# Shaping a minibinder against a Clostridium DUF1540 protein

We start with an 88-residue minibinder that sets three helices against a largely hydrophobic surface of its target, a DUF1540 domain-containing protein from Clostridium.

The starting design: SKELERRLMDYLRTVRKFAENGKGENAIRALVQILANALGDKGKDMKVKVRKVKKNGRTYYDVYVIIDGKKKSLDEFAEILKEELKSQ

The target: MTKLTCNANGCVNNIGGYCTARYIDINIKQENEKDKDLIFCSTFGERNLAEALREFGNVNLGGAIEQALNPDEVVLTPFVNCIAYKCLYNDNGRCEAKNVMIASLNKEGTKPYCETYE

This is the structural model for those sequences.
Amino acid sequence: MTKLTCNANGCVNNIGGYCTARYIDINIKQENEKDKDLIFCSTFGERNLAEALREFGNVNLGGAIEQALNPDEVVLTPFVNCIAYKCLYNDNGRCEAKNVMIASLNKEGTKPYCETYE
Amino acid sequence: SKELERRLMDYLRTVRKFAENGKGENAIRALVQILANALGDKGKDMKVKVRKVKKNGRTYYDVYVIIDGKKKSLDEFAEILKEELKSQ
């Protein structure tokens, strides 16, 4: 089972480095012809109440309960859809990596990207 | 917006229903904690409390949030959340 951690702490779905979303979508952004593709989380939403209410339908409540009962390990993991088909871990649009790290390009934690991409 | 206030009211109605039935302590705690987390820095020091109460042979949960050392009922917390929505 894939374990996901996320350093985009400006995201409404980020609670203590865990992702509370049921599903996330990982997309590709090409910055220019010579740069490496940026593999980013498009499910990102800014942390505020309006966004939390919009995202409630995609909250993994059962997983959040289980994570609260197991504070010392990662048990809350979203289903990861990813269109980076050239990635070593991609299996028909699903990420099969054992461990996924989502980092942020900025200190505010609002620019998520997949660090695990190969 | 009116839609977001409706969603908030429905969300809180779900919490109240669990509390009144005296079931789902962990679900109540998780649901209220998600709302507190959405408040960012404002919410980081909020403490969600769920207490079992037995009265006249009935069991229910008393749900409250500690904010700045003061106990806020779920209704009081709801008003705080409504004001936050107006400011966004």

Helix 1 of the binder lays L4, R7, L8 and Y11 along target A50, L53, R54 and F56. Helix 2 reaches from target I65 and L61 across to I15, R47 and L49, while helix 3 gathers L81, E84 and L85 around target L49.

Every structure and binding outcome here comes from computation, with nothing measured. We compare each design with the best so far, which we call the reference.

## R7K+N26L

Carrying R7K+N26L, the modelled complex appears about as stable as the starting one. Lysine keeps arginine's contact with target L53. Leucine extends position 26 from target I65 to A68 and L69, but binder L85 loses target A50. We keep the starting design.

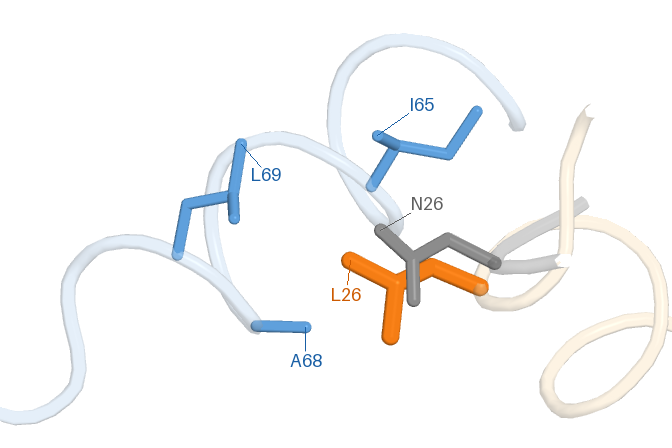
N26L beside target I65, A68 and L69, with the old side chain gray, the new one orange and target residues blue. The close-ups each come from a single predicted structure, whose polar contacts are dashed; the text follows the consensus of the predictions, so the two can differ.

## L4I+A30T

Next is L4I+A30T, predicted to bind more tightly than the reference. Position 4 gives up target A50 and R54 and only grazes L53. Threonine 30 rests against target T20, where alanine merely brushed L61 and I65. Binder Y11, T14 and F18 gain target L53, F56 and I65, respectively, which may outweigh lost hydrogen bonds to target R47 and A50. We cannot credit either mutation alone, and both go forward.

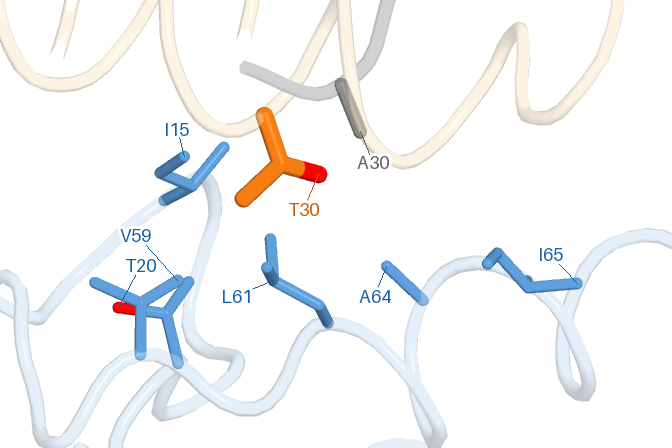
A30T among target T20, L61 and I65.

## T30L+A38W

With T30L+A38W, predicted binding weakens sharply. Threonine lay against target T20, and alanine against target N48 and L49. Both replacements are bulkier, but no reliable pose emerges to show what goes wrong.

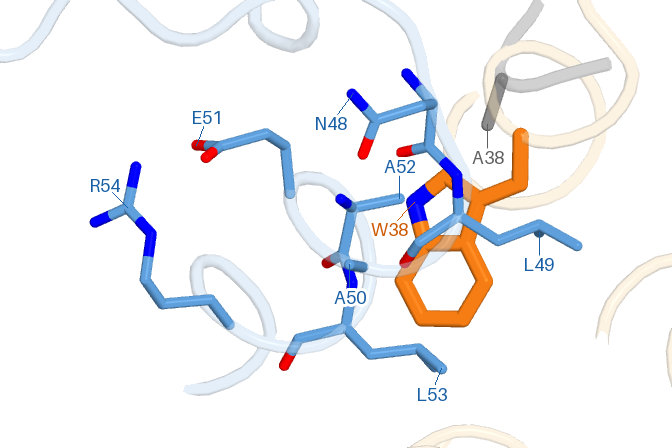
A38W laid onto the earlier pose, near target N48, L49 and A52.

## T14I+L81I

Consider T14I+L81I: predicted affinity falls far below the reference. Binder T14 touched target F56, and L81 touched target L49. Isoleucine branches closer to the backbone than leucine and might fit poorly at 81, though the pose is too uncertain to tell.

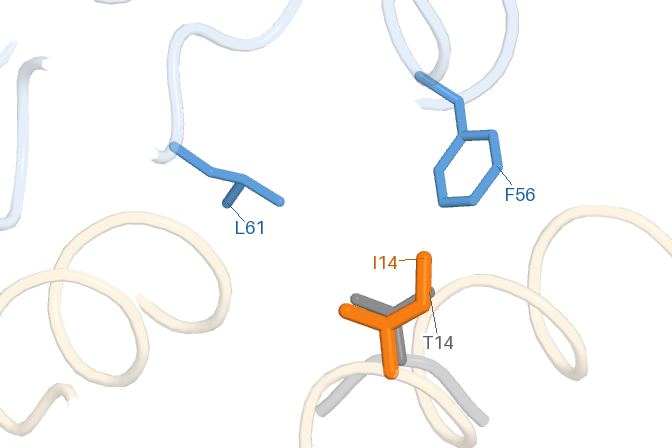
T14I beside target F56 and L61.

## L35Y+A38V

L35Y+A38V in the binder greatly weakens computed binding. Both original residues sat by target L49, with L35 only skimming it. Larger side chains could crowd that spot, but we have no dependable structure to check.

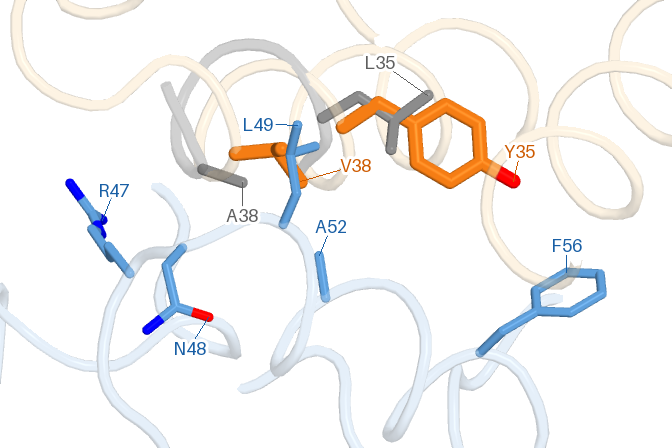
L35Y+A38V laid onto the earlier pose, around target N48 and L49.

## T14I+T30L

Against the reference, T14I+T30L is predicted to make a poorer binder. Position 14 keeps target F56, and leucine 30 adds target V59 and A64 to T20. Yet binder F18 and A27 lose target I65, and L31 loses target V59. The local gain seems to come at its neighbours' expense.

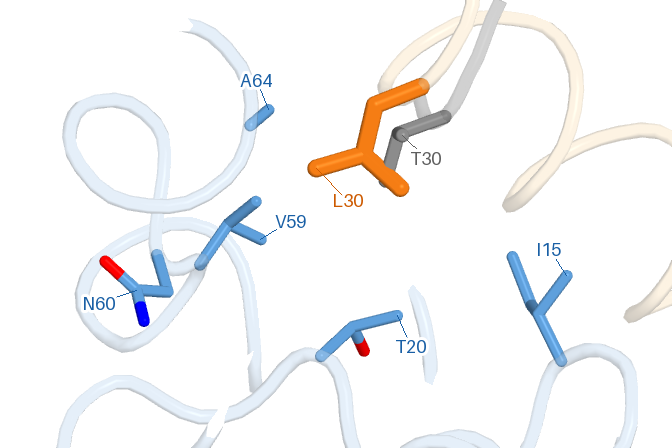
T30L among target T20, V59 and A64.

## Y11L+N37K

Carrying Y11L+N37K, the modelled complex appears far less stable. We remove an aromatic ring from target L53 and F56, and put a positive charge where asparagine met target R47. Lost packing and repulsion are both plausible, but no clear pose supports either.

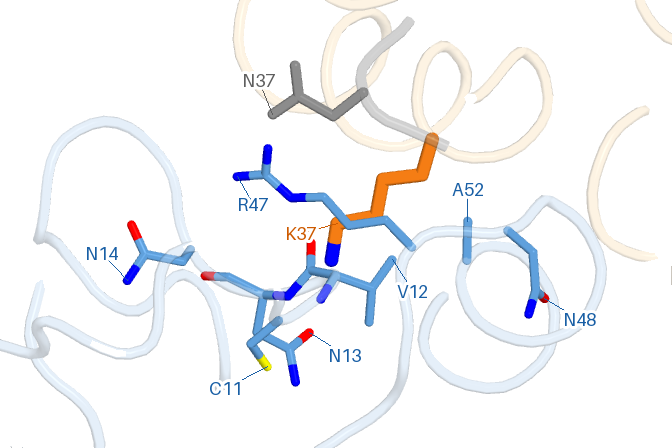
N37K laid onto the earlier pose, near target N14 and R47.

## R7I+A38Q

Now R7I+A38Q, expected to bind much more loosely. Arginine only brushed target L53 and R54, while alanine nestled against target N48 and L49. A long polar glutamine may suit that site badly, although the binder's placement is unresolved.

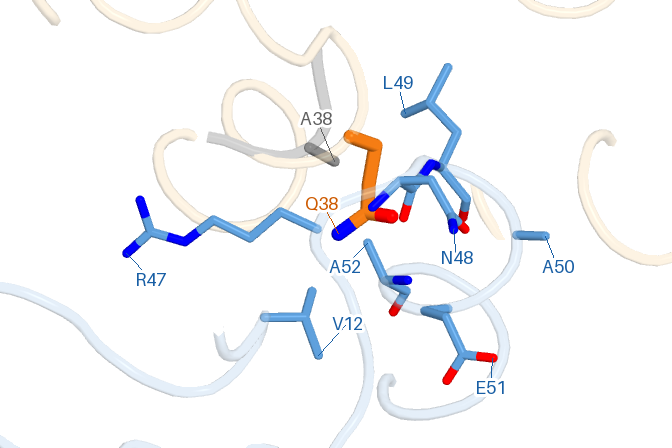
A38Q laid onto the earlier pose, near target R47, N48 and L49.

## Y11L+N37Q

With Y11L+N37Q, predicted binding drops steeply. Leucine keeps target F56 but loses L53, and position 37 trades target R47 for a hydrogen bond to the backbone of target N14. The pose shifts, and although binder I4 and T30 gain contacts, T14 leaves target F56 while F18 and A27 leave target I65.

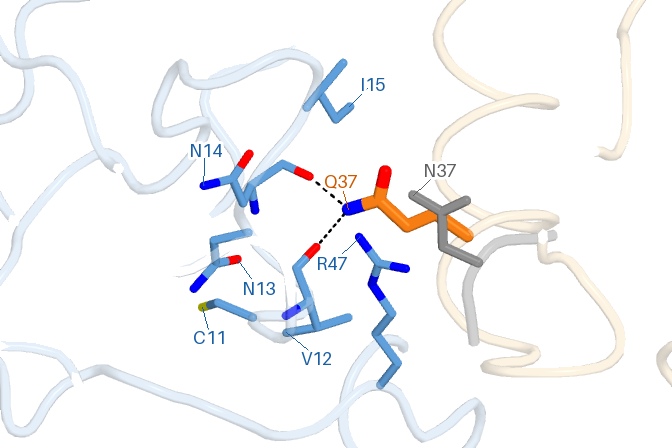
N37Q beside target N14, I15 and R47.

## Y11F+N37G

Consider Y11F+N37G: computed affinity is greatly lowered. The ring that met target L53 and F56 loses its hydroxyl, and the side chain that met target R47 disappears. Glycine can also destabilize a helix, but without a trustworthy pose the cause stays open.

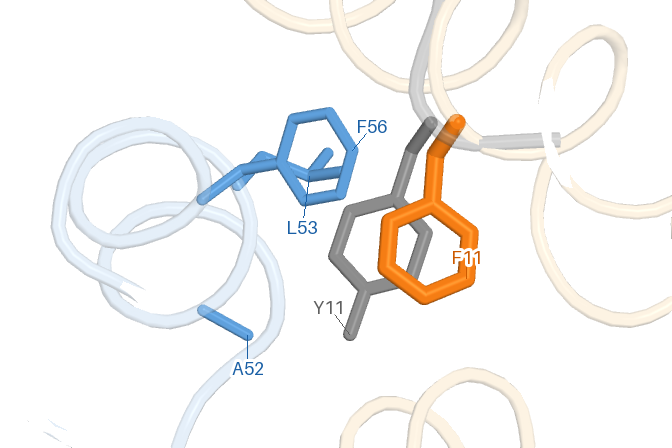
Y11F beside target A52, L53 and F56.

## L8M+Y11F

L8M+Y11F severely weakens modelled binding. Methionine preserves leucine's contact with target L53, whereas phenylalanine loses it and holds only F56. The binder shifts, regaining the hydrogen bond from N37 to target R47 but losing packing at target T20, F56 and V59. The tyrosine hydroxyl may help seat this pose, though it never changes alone.

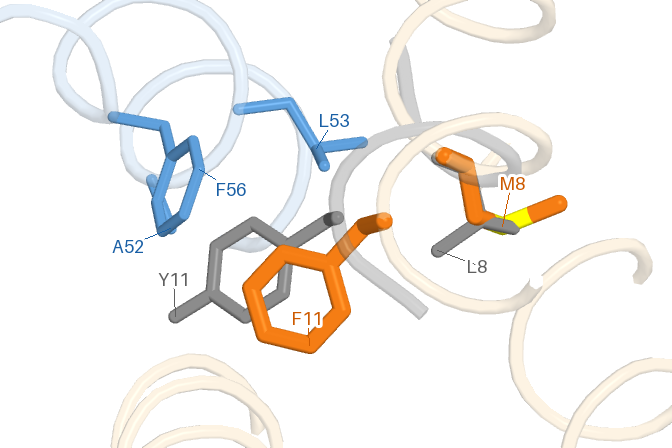
L8M+Y11F against target A52, L53 and F56.

## T14S+F18Y

Against the reference, T14S+F18Y is predicted to leave binding essentially unchanged. The two positions let go of target F56 and I65, while binder I4 picks up target A50, L53 and R54, perhaps in compensation. Our reference remains L4I+A30T.

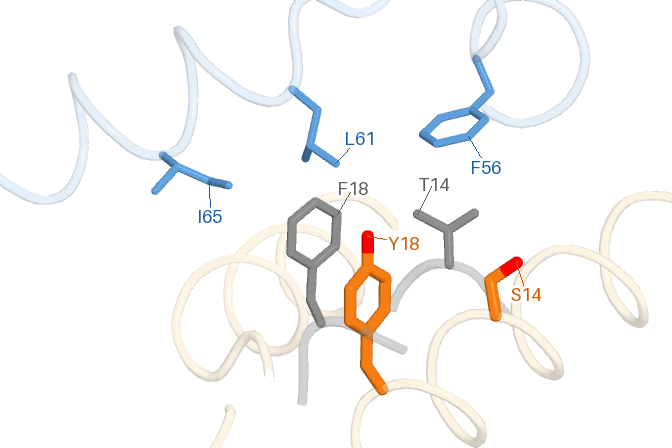
T14S+F18Y near target F56, L61 and I65.

## A36V+A38W

Carrying A36V+A38W, the modelled complex appears more stable than the reference. Where alanine 38 reached only target N48 and L49, tryptophan spreads across V12, L49, A52, L53, F56 and V59, and its backbone hydrogen-bonds to those of N48 and L49. The pose shifts: binder R7 gains a hydrogen bond to the backbone of target L53, while Y11 loses that residue and T30 leaves target T20.

Position 36 makes no steady target contact before or after, so burying the tryptophan is the tempting explanation. But recall that A38W fares very badly alongside T30L. Its partner evidently matters, and both mutations join the reference.

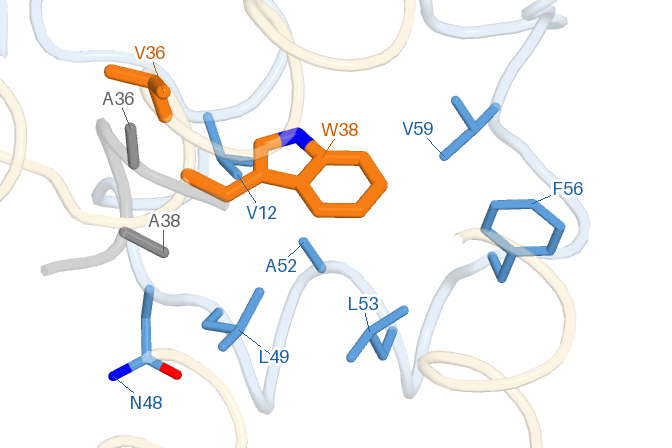
A36V+A38W with target V12, L49, A52, L53, F56 and V59.

## Y11I+L31Y

Next comes Y11I+L31Y, predicted to be looser than this new reference. Position 11 keeps target F56 but loses L61. Tyrosine 31 meets target L61 and I65 as leucine did, though its larger, more polar side chain may suit them less well.

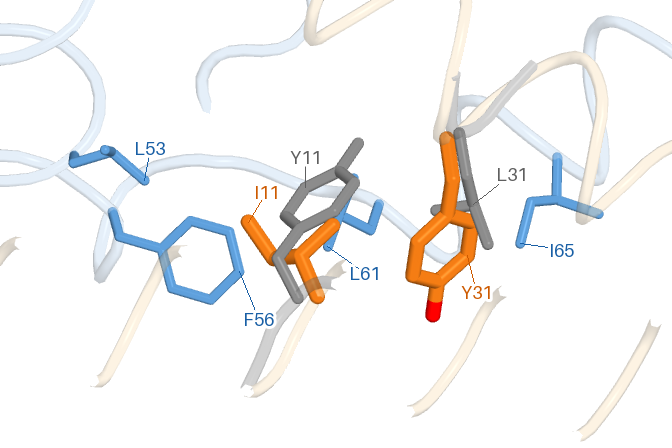
Y11I+L31Y beside target F56, L61 and I65.

## Y11I+W38V

With Y11I+W38V, predicted binding weakens drastically, and no reliable pose remains. We shrink both the tyrosine on target F56 and L61 and the tryptophan in the neighbouring hydrophobic patch. Valine is presumably too short to span that patch.

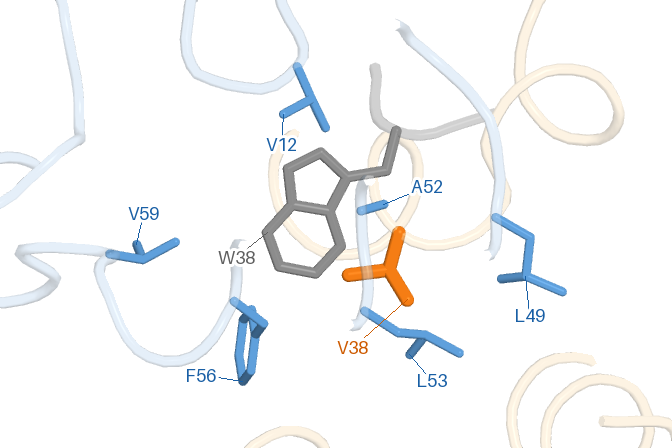
W38V among target V12, L49, L53 and F56.

## L81N+L85W

Consider L81N+L85W: expected affinity is much lower than the reference's. Both leucines covered target L49, with L85 also reaching A50 and L53. One becomes polar and the other bulky, which could spoil the fit, though the new arrangement is uncertain.

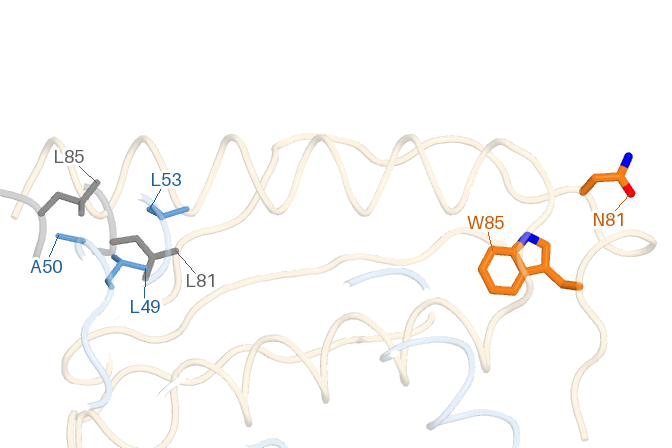
L81N+L85W laid onto the earlier pose, by target L49, A50 and L53.

## Y11I+T30V

Y11I+T30V leaves computed binding about where it is. Isoleucine keeps both target F56 and L61, so here position 11 can do without a ring. Position 30 moves from target A64 to I15 and A68, and binder N26 hydrogen-bonds to the backbone of target A68. Meanwhile, binder W38 loses target F56 and L39 loses target L49. The reference stands.

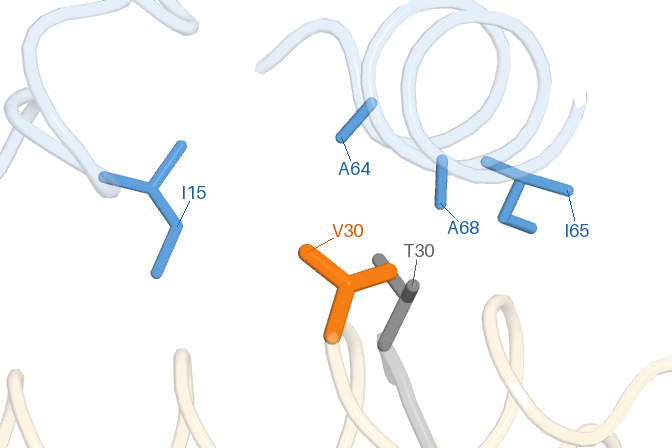
T30V among target I15, A64 and A68.

## L81Y+Q88Y

Against the reference, L81Y+Q88Y is predicted to make a far poorer binder. Position 81 still touches target L49. Tyrosine 88 lies across target L49, A50 and L53 but forfeits glutamine's hydrogen bond to the A50 backbone. The pose shifts, and binder R7 loses its hold on target L53. The added bulk may displace helix 1, whose new contacts apparently fail to compensate.

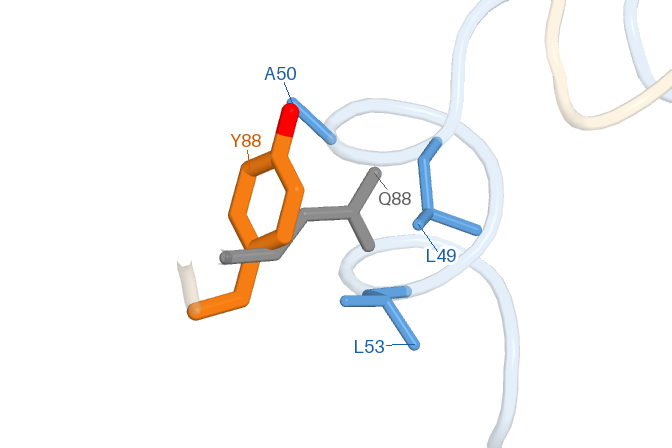
Q88Y near target L49, A50 and L53, with the old binder laid onto the new pose.

## L4I+A30T+A36V+A38W

Our best design carries these four mutations and is predicted to bind far better than the start, with a confidently modelled interface.

Its sequence: SKEIERRLMDYLRTVRKFAENGKGENAIRTLVQILVNWLGDKGKDMKVKVRKVKKNGRTYYDVYVIIDGKKKSLDEFAEILKEELKSQ

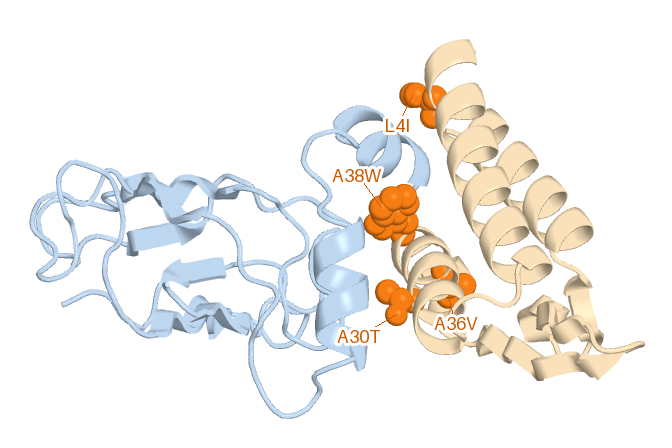
The whole final complex, with the target pale blue, the binder pale orange and the side chains of L4I+A30T+A36V+A38W as orange spheres.

So what does this target want? The predictions favor hydrophobic coverage of target L49, L53, F56, L61 and I65. At the centre is a tryptophan at binder position 38, accompanied by V36. Designs with valine or glutamine at 38 fare badly.

On the binder's helix 1, they favor I4 and L8 against target L53, with R7 hydrogen-bonding to the nearby target backbone. Tyrosine suits position 11, and isoleucine is tolerated alongside V30 and W38. Helix 2 does best with a compact threonine or valine at 30, leucine at 31 and asparagine at 37. Helix 3 keeps leucines at 81 and 85 over target L49, followed by Q88 bonding to the backbone of target A50.

The predictions discourage leucine at binder position 30, leucine or phenylalanine at 11, and aromatic bulk at 31, 35, 81, 85 or 88. Each warning comes from paired mutations, so judge a side chain together with its partner and by how the whole binder settles.